Client: What surface does this 74-residue minibinder cover on its target, a CENP-V/GFA domain-containing protein from Alphaproteobacteria?

Target: MAAETTAQHSQTGGCYCGKVRYAITERPLVKGQCHCRACQYMAGGAPQYFLLVPPTGFAWTRGRPASYQRQDVPNSVTRQFCPECGTQLVTRRQDNPAIVVKVGTLDDASRFSPRVAICHAQAQPFHHVPDGVPIFDDLPPG

Starting binder: NKRKEKEELLEMLREVMDKDFTEEELKERFKEIIEKAKKFMSKEQYKMAKKALKKQDFDIAIILLALIIFGFFR

A model of the two together, with the target as the first chain:
Amino acid sequence: MAAETTAQHSQTGGCYCGKVRYAITERPLVKGQCHCRACQYMAGGAPQYFLLVPPTGFAWTRGRPASYQRQDVPNSVTRQFCPECGTQLVTRRQDNPAIVVKVGTLDDASRFSPRVAICHAQAQPFHHVPDGVPIFDDLPPG
Amino acid sequence: NKRKEKEELLEMLREVMDKDFTEEELKERFKEIIEKAKKFMSKEQYKMAKKALKKQDFDIAIILLALIIFGFFR
């Protein structure tokens, strides 16, 4: 009974080695790119292309990710990654139901188009934002 | 608690995204979402959300609300 959902089809993804996999079954709340330094560290210097997904629309379908949370930063995010190959897969935070999925881990990312760029105050000169995409210097404070 | 309140807001936002509402219905629904989410907003974020609604730029309003309520990237 999926007649009440949008026309958006489910998406699948996983790590480079195939040992950890997931499914997305709901329309993402946001499709975007984040230019903050933490995202740059995790994305090899690029902005992090992401989907913000409701928790009911995300499930692990194979394997189990490892977790990392920085202990020297208050309220830091939990980063889930493949312990075998290192692929960064999702980011979570305990006080927040939404899940950030890394676009590079989608099986088919060819249709991804960011609708917003955030934390752009931290962008490197070589980062690109597509024409017409709204840019915010930070994540609006709050 | 915060998580449960955010889950309620999430359902309200999904409804706006998924259902065919008139522009008048959307305006009312976004107004309800903005007021319920106000406790999670700074003054500047609240003004920004209200401005997007006043301009009836519903795509921007969805993006802003989702990021303010549910975004985390540190």

Consultant: It covers largely hydrophobic strands and the surrounding loops. All structures and outcomes here are computed predictions, not binding measurements. Mutations are always in the binder, and the residues they contact are the target's.

Client: In the binder's last loop, G71 grazes N96 and L139, while F72 lies against V77, V100 and the T91–A98 stretch. Is G71A/F72P bad news for binding?

Consultant: No, the prediction is good news, and this mutant becomes the current lead. A71 meets L52 and makes a backbone hydrogen bond to N96, while P72 keeps most of the phenylalanine's partners. Either mutation may help by stiffening the loop.

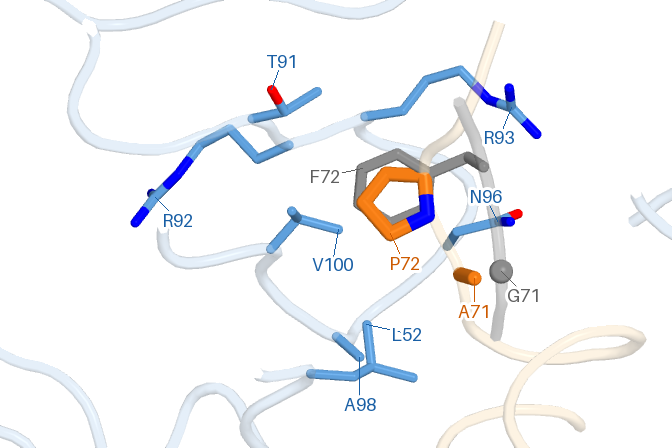
G71A/F72P beside target L52, R93 and N96, with old side chains gray, new ones orange and target residues blue. Only one of the repeated predictions is pictured each time, with dashes for its possible hydrogen bonds; the discussion ignores those that don't recur across predictions.

Client: Q45 in helix 3 touches P140 and P141, and loop residue F73 nestles among C34, F50, V100, I118 and L139. Does Q45F/F73V raise, lower or preserve binding?

Consultant: It lowers predicted binding. F45 keeps P140, and V73 reaches only C34. Valine probably underfills the hydrophobic pocket, though both mutations may contribute.

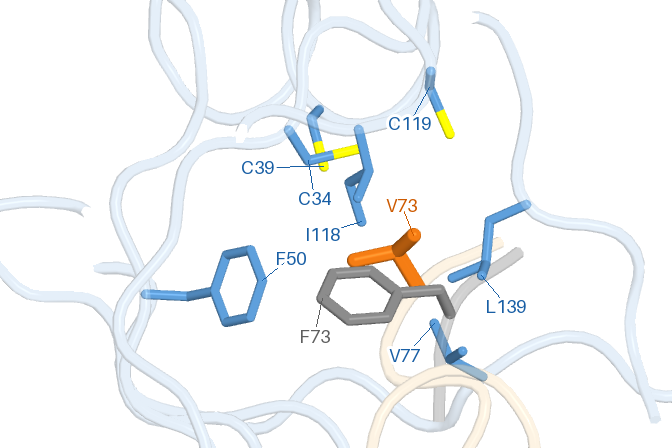
F73V near target C34, F50 and I118.

Client: I60 in helix 4 rests on P134. With I60A/F73K, which also changes that pocket residue, is the complex more or less stable?

Consultant: Less stable, as modelled. A60 has no lasting contact, and K73 only brushes R93. A charge likely suits the oily pocket poorly.

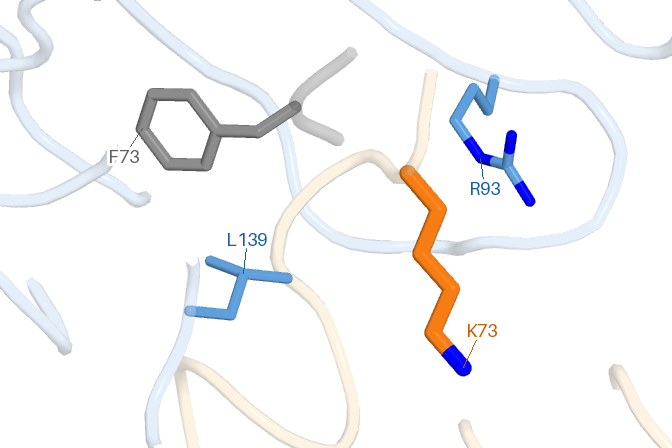
F73K near target R93 and L139, with the old binder overlaid on the new pose.

Client: F70 in helix 4 touches P97 and bonds to A98, backbone to backbone. Is changing it alongside the pocket residue, in F70H/F73K, bad news?

Consultant: Yes, very bad news for predicted binding. H70 shifts toward L52, R93, N96 and V100, and K73 finds no steady partner. Together they appear to unseat the binder's tail.

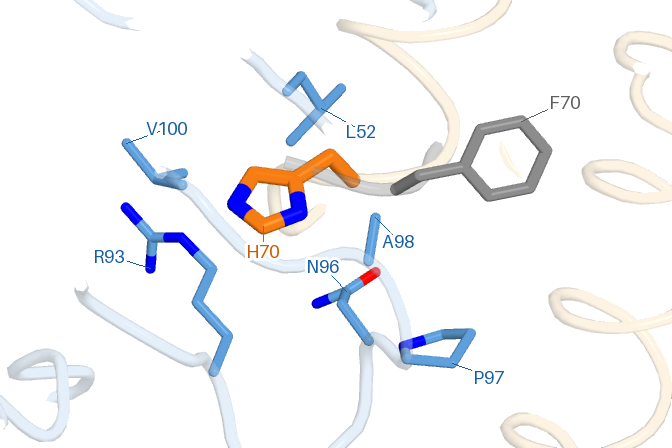
F70H among target L52, R93, N96 and V100.

Client: L10 in helix 1 touches L29, P54 and P97. What does L10V/F73Y, which keeps a ring for the pocket, do to binding?

Consultant: It lowers it sharply in the model. V10 retains only P54, while Y73 gains C39 but loses V100, L139 and the backbone bond to R93. The added hydroxyl, the shorter valine or both may be responsible.

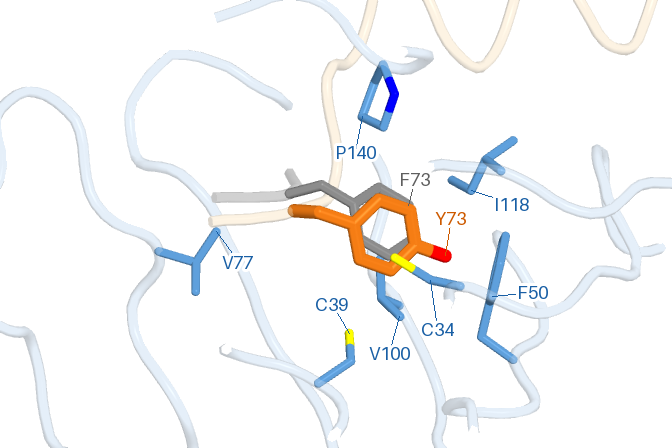
F73Y among target C34, C39, F50 and I118.

Client: In helix 1, R14 forms a salt bridge with E26, and M17 lies against R27 and L29. Would R14K/M17D make the complex more or less stable?

Consultant: About equally stable by prediction, so the current lead stays. K14 keeps the bridge, and D17 forms one with R27, perhaps offsetting the lost methionine packing.

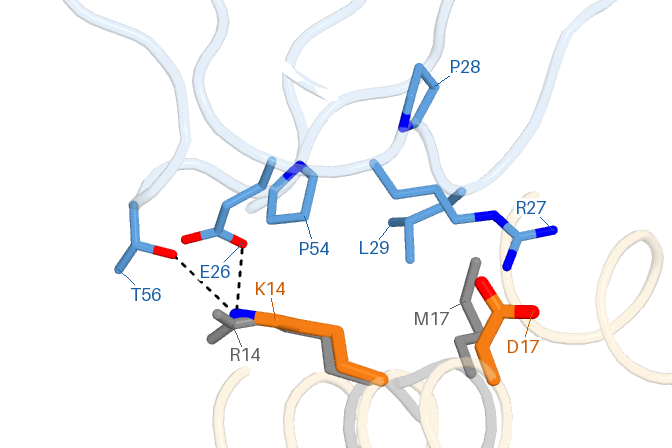
R14K/M17D beside target E26, R27 and L29.

Client: Is F70L alone, at the contact with target P97 and A98, bad news?

Consultant: No, predicted binding improves, making this the current lead. L70 keeps both contacts, and the backbone of binder I69 gains a hydrogen bond to N96. The smaller side chain may let the helix end settle better.

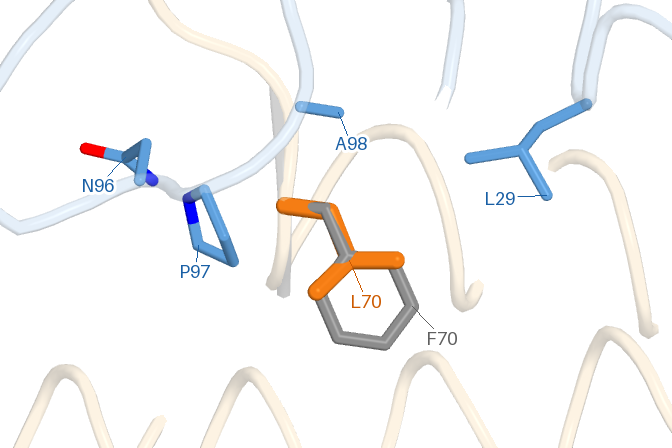
F70L beside target N96, P97 and A98.

Client: R14 pairs with E26, D18 grazes A3 and R27, and terminal R74 bonds to the backbones of V77 and G142. Does R14K/D18N/R74Q raise, lower or preserve binding?

Consultant: It raises computed binding, and all three carry forward. K14 keeps E26, N18 and Q74 make only glancing contact, and binder L10 gains L29 and P55. These contacts don't clearly explain the improvement.

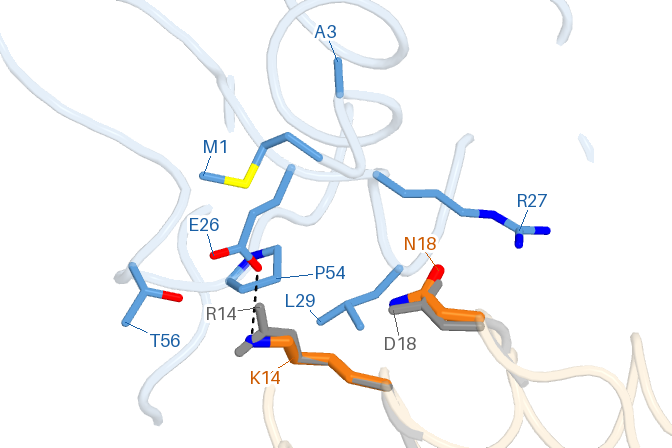
R14K/D18N near target E26, R27 and P54.

Client: M48 in helix 3 leans on F136, and L70 on P97. How stable would the complex be with M48S/L70M?

Consultant: Less stable, the model suggests. M70 keeps the leucine's contacts, but S48 loses F136, and binder I69 loses its bond to N96. Lost packing or methionine's flexibility could explain it.

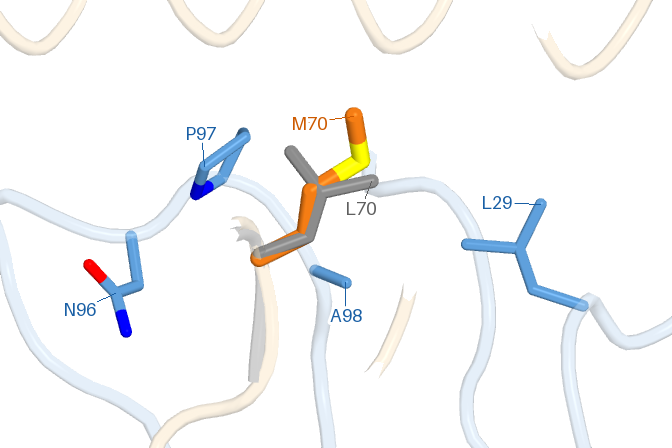
L70M beside target P97 and A98.

Client: L67 in helix 4 covers V30, F50 and I118, L70 touches P97, and P72 sits against T91–R93, A98 and V100. Is L67S/L70F/P72T bad news?

Consultant: Yes, predicted binding is far weaker. S67 scarcely reaches the target, F70 loses the backbone bond to A98, and T72 leaves A98 and V100. Uncovering the hydrophobic strands is one plausible cause.

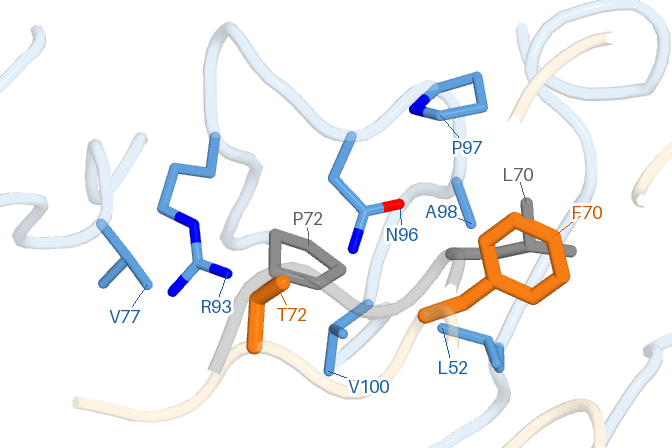
L70F/P72T near target L52, R93, N96 and P97.

Client: What does L70Y alone do to binding, at that same contact with P97 and A98?

Consultant: It lowers it greatly in the prediction. Y70 still touches P97, but its backbone bond to A98 disappears, as does binder I69's to N96. The bulky, polar-tipped ring probably displaces the helix end.

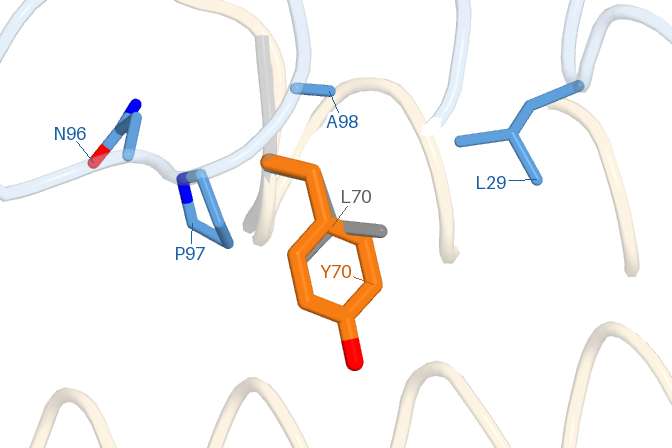
L70Y beside target N96, P97 and A98.

Client: M17 touches R27 and L29, and Q45 touches P141. Would M17Q/Q45D leave the complex more or less stable?

Consultant: About equally stable, as computed, and neither is kept. Q17 hydrogen-bonds to the backbones of P28 and L29, and D45 retains P141. Both sites seem to accept these polar replacements.

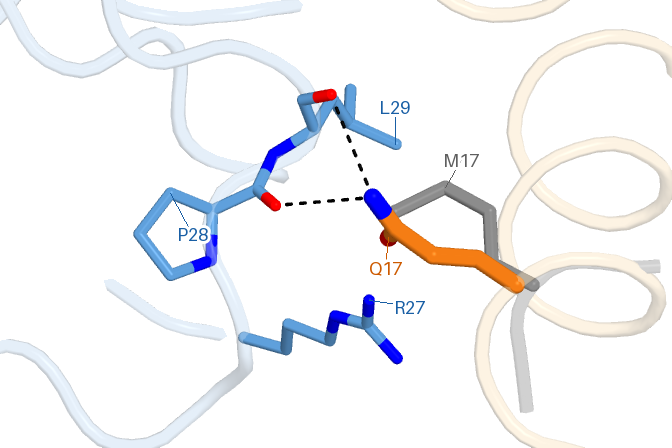
M17Q beside target R27, P28 and L29.

Client: Is P72A bad news, given the proline's contacts with T91–R93, A98 and V100?

Consultant: Neither good nor bad in the model, so proline stays. A72 touches R93 and N96, and its backbone bonds to T91, which may compensate for reduced packing.

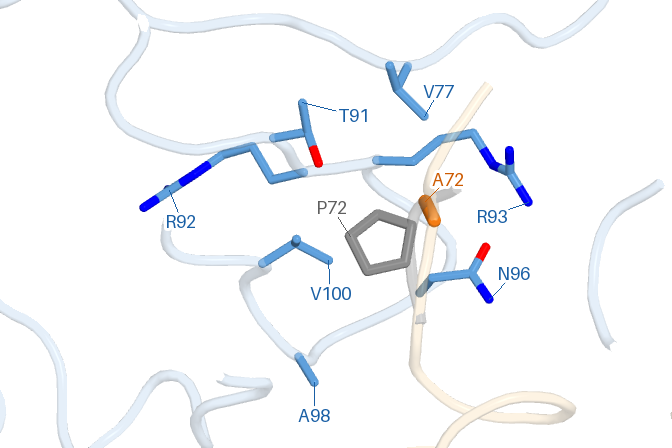
P72A near target T91, R93 and N96.

Client: K14 pairs with E26, M48 touches F136, and A71 touches L52. Does K14V/M48E/A71R raise, lower or preserve binding?

Consultant: It lowers expected binding steeply. All those contacts vanish, and the R71 backbone bonds to R93 instead of N96. Losing the salt bridge and putting charges at hydrophobic contacts could both matter.

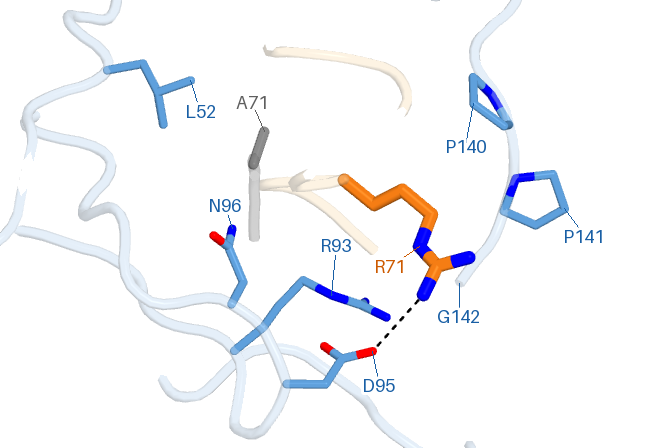
A71R near target L52, R93 and N96.

Client: E7 in helix 1 touches P97, and I62 in helix 4 hardly reaches L29. With E7M/I62F, is the complex more or less stable?

Consultant: More stable by prediction, and this becomes the current lead. M7 spans P55 and P97, and F62 rests on L29, all surfaces that binder L10 gives up. The new hydrophobic side chains may cover them better.

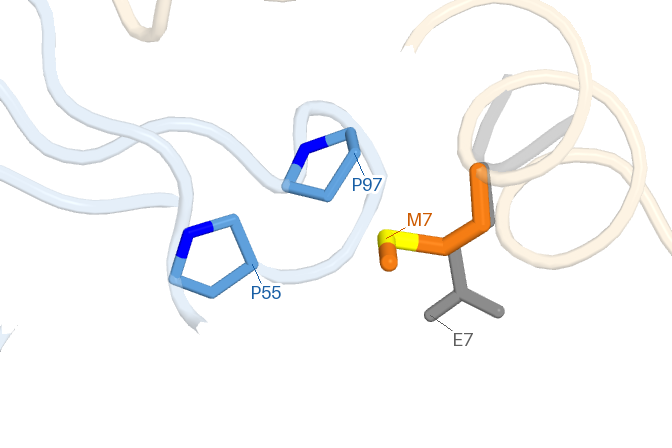
E7M beside target P55 and P97.

Client: In helix 1, R3 and K6 touch P97 and bond to the backbones of Q94 and D95, respectively, while M48 meets F136. Is R3F/K6R/M48R bad news?

Consultant: No, predicted binding is about level, so the current lead stands. F3 lies along D95–P97, R6 pairs with D95, and R48 pairs with D138 while keeping F136. Repulsion between R6 and target R93 may offset the gains.

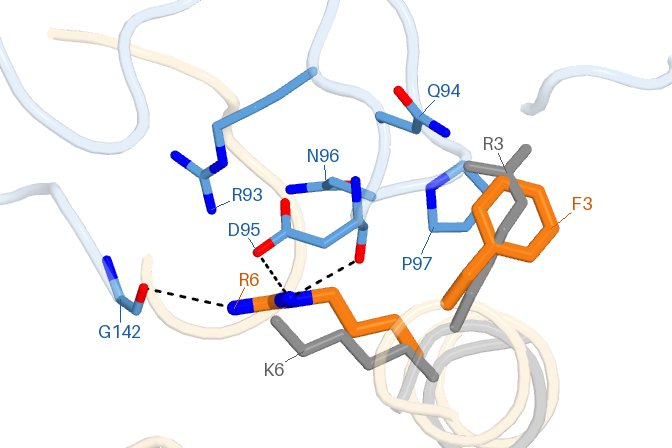
R3F/K6R near target R93, D95 and P97.

Client: Q45 touches P140 and bonds to P141's backbone, and A66 in helix 4 skims L29, V30 and L52. What does Q45M/A66M do to binding?

Consultant: It lowers modelled binding severely. M45 lies against L139, P141 and G142 without that bond, and M66 presses on L29 and V30. Binder L10 and K14 lose P54, suggesting that the added bulk shifts the binder.

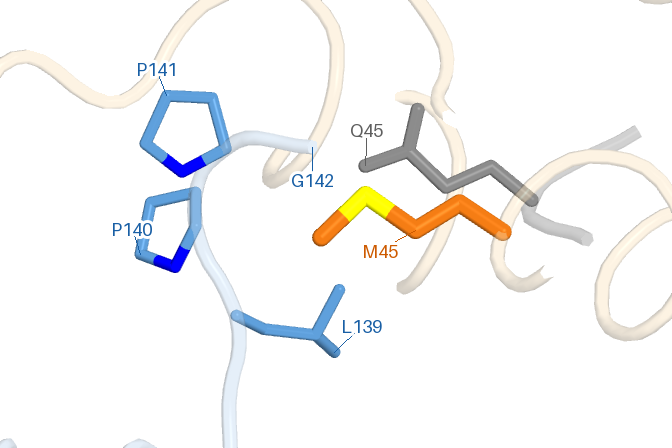
Q45M beside target L139, P141 and G142.

Client: From those same contacts, would Q45N/A66K make the complex more or less stable?

Consultant: Far less stable in the prediction. N45 makes little contact, while K66 reaches L29 and V30, and binder F62 loses L29. Crowding at 66 could explain both mutants, although each also changes Q45.

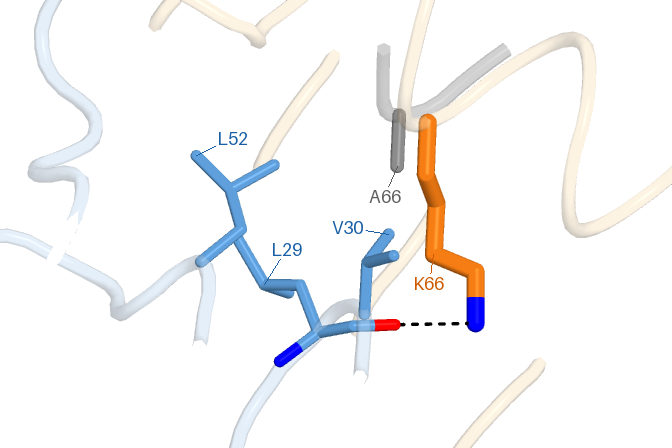
A66K beside target L29, V30 and L52.

Client: Which design comes out best overall?

Consultant: The one carrying E7M/R14K/D18N/I62F/F70L/G71A/F72P/R74Q. It is predicted to bind far better than the start, with a confidently modelled interface.

Final binder: NKRKEKMELLEMLKEVMNKDFTEEELKERFKEIIEKAKKFMSKEQYKMAKKALKKQDFDIAFILLALIILAPFQ

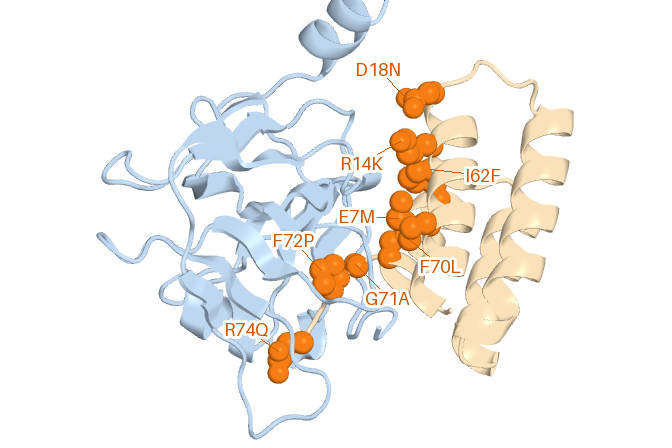
The final complex, with the target pale blue, the binder pale orange and side chains that differ from the start as orange spheres.

Client: What does this target want from a binder?

Consultant: The predictions favor closely fitted hydrophobic side chains on helix 4 and the following loop: F73 against target F50, V100 and I118, L67 on V30 and F50, and F62 on L29. Leucine does best of the residues tried at binder position 70, touching P97 while its backbone bonds to A98. Compact residues suit the next positions, with alanine at 71 and proline or alanine at 72.

Around that core, they favor binder M7 over P55 and P97, a positive charge at 14 facing E26, and a long side chain at 48 reaching F136. They disfavor tyrosine at 70 most clearly. On the less certain evidence of combined mutations, they also disfavor replacing F73, enlarging A66 or A71, and putting serine at 67.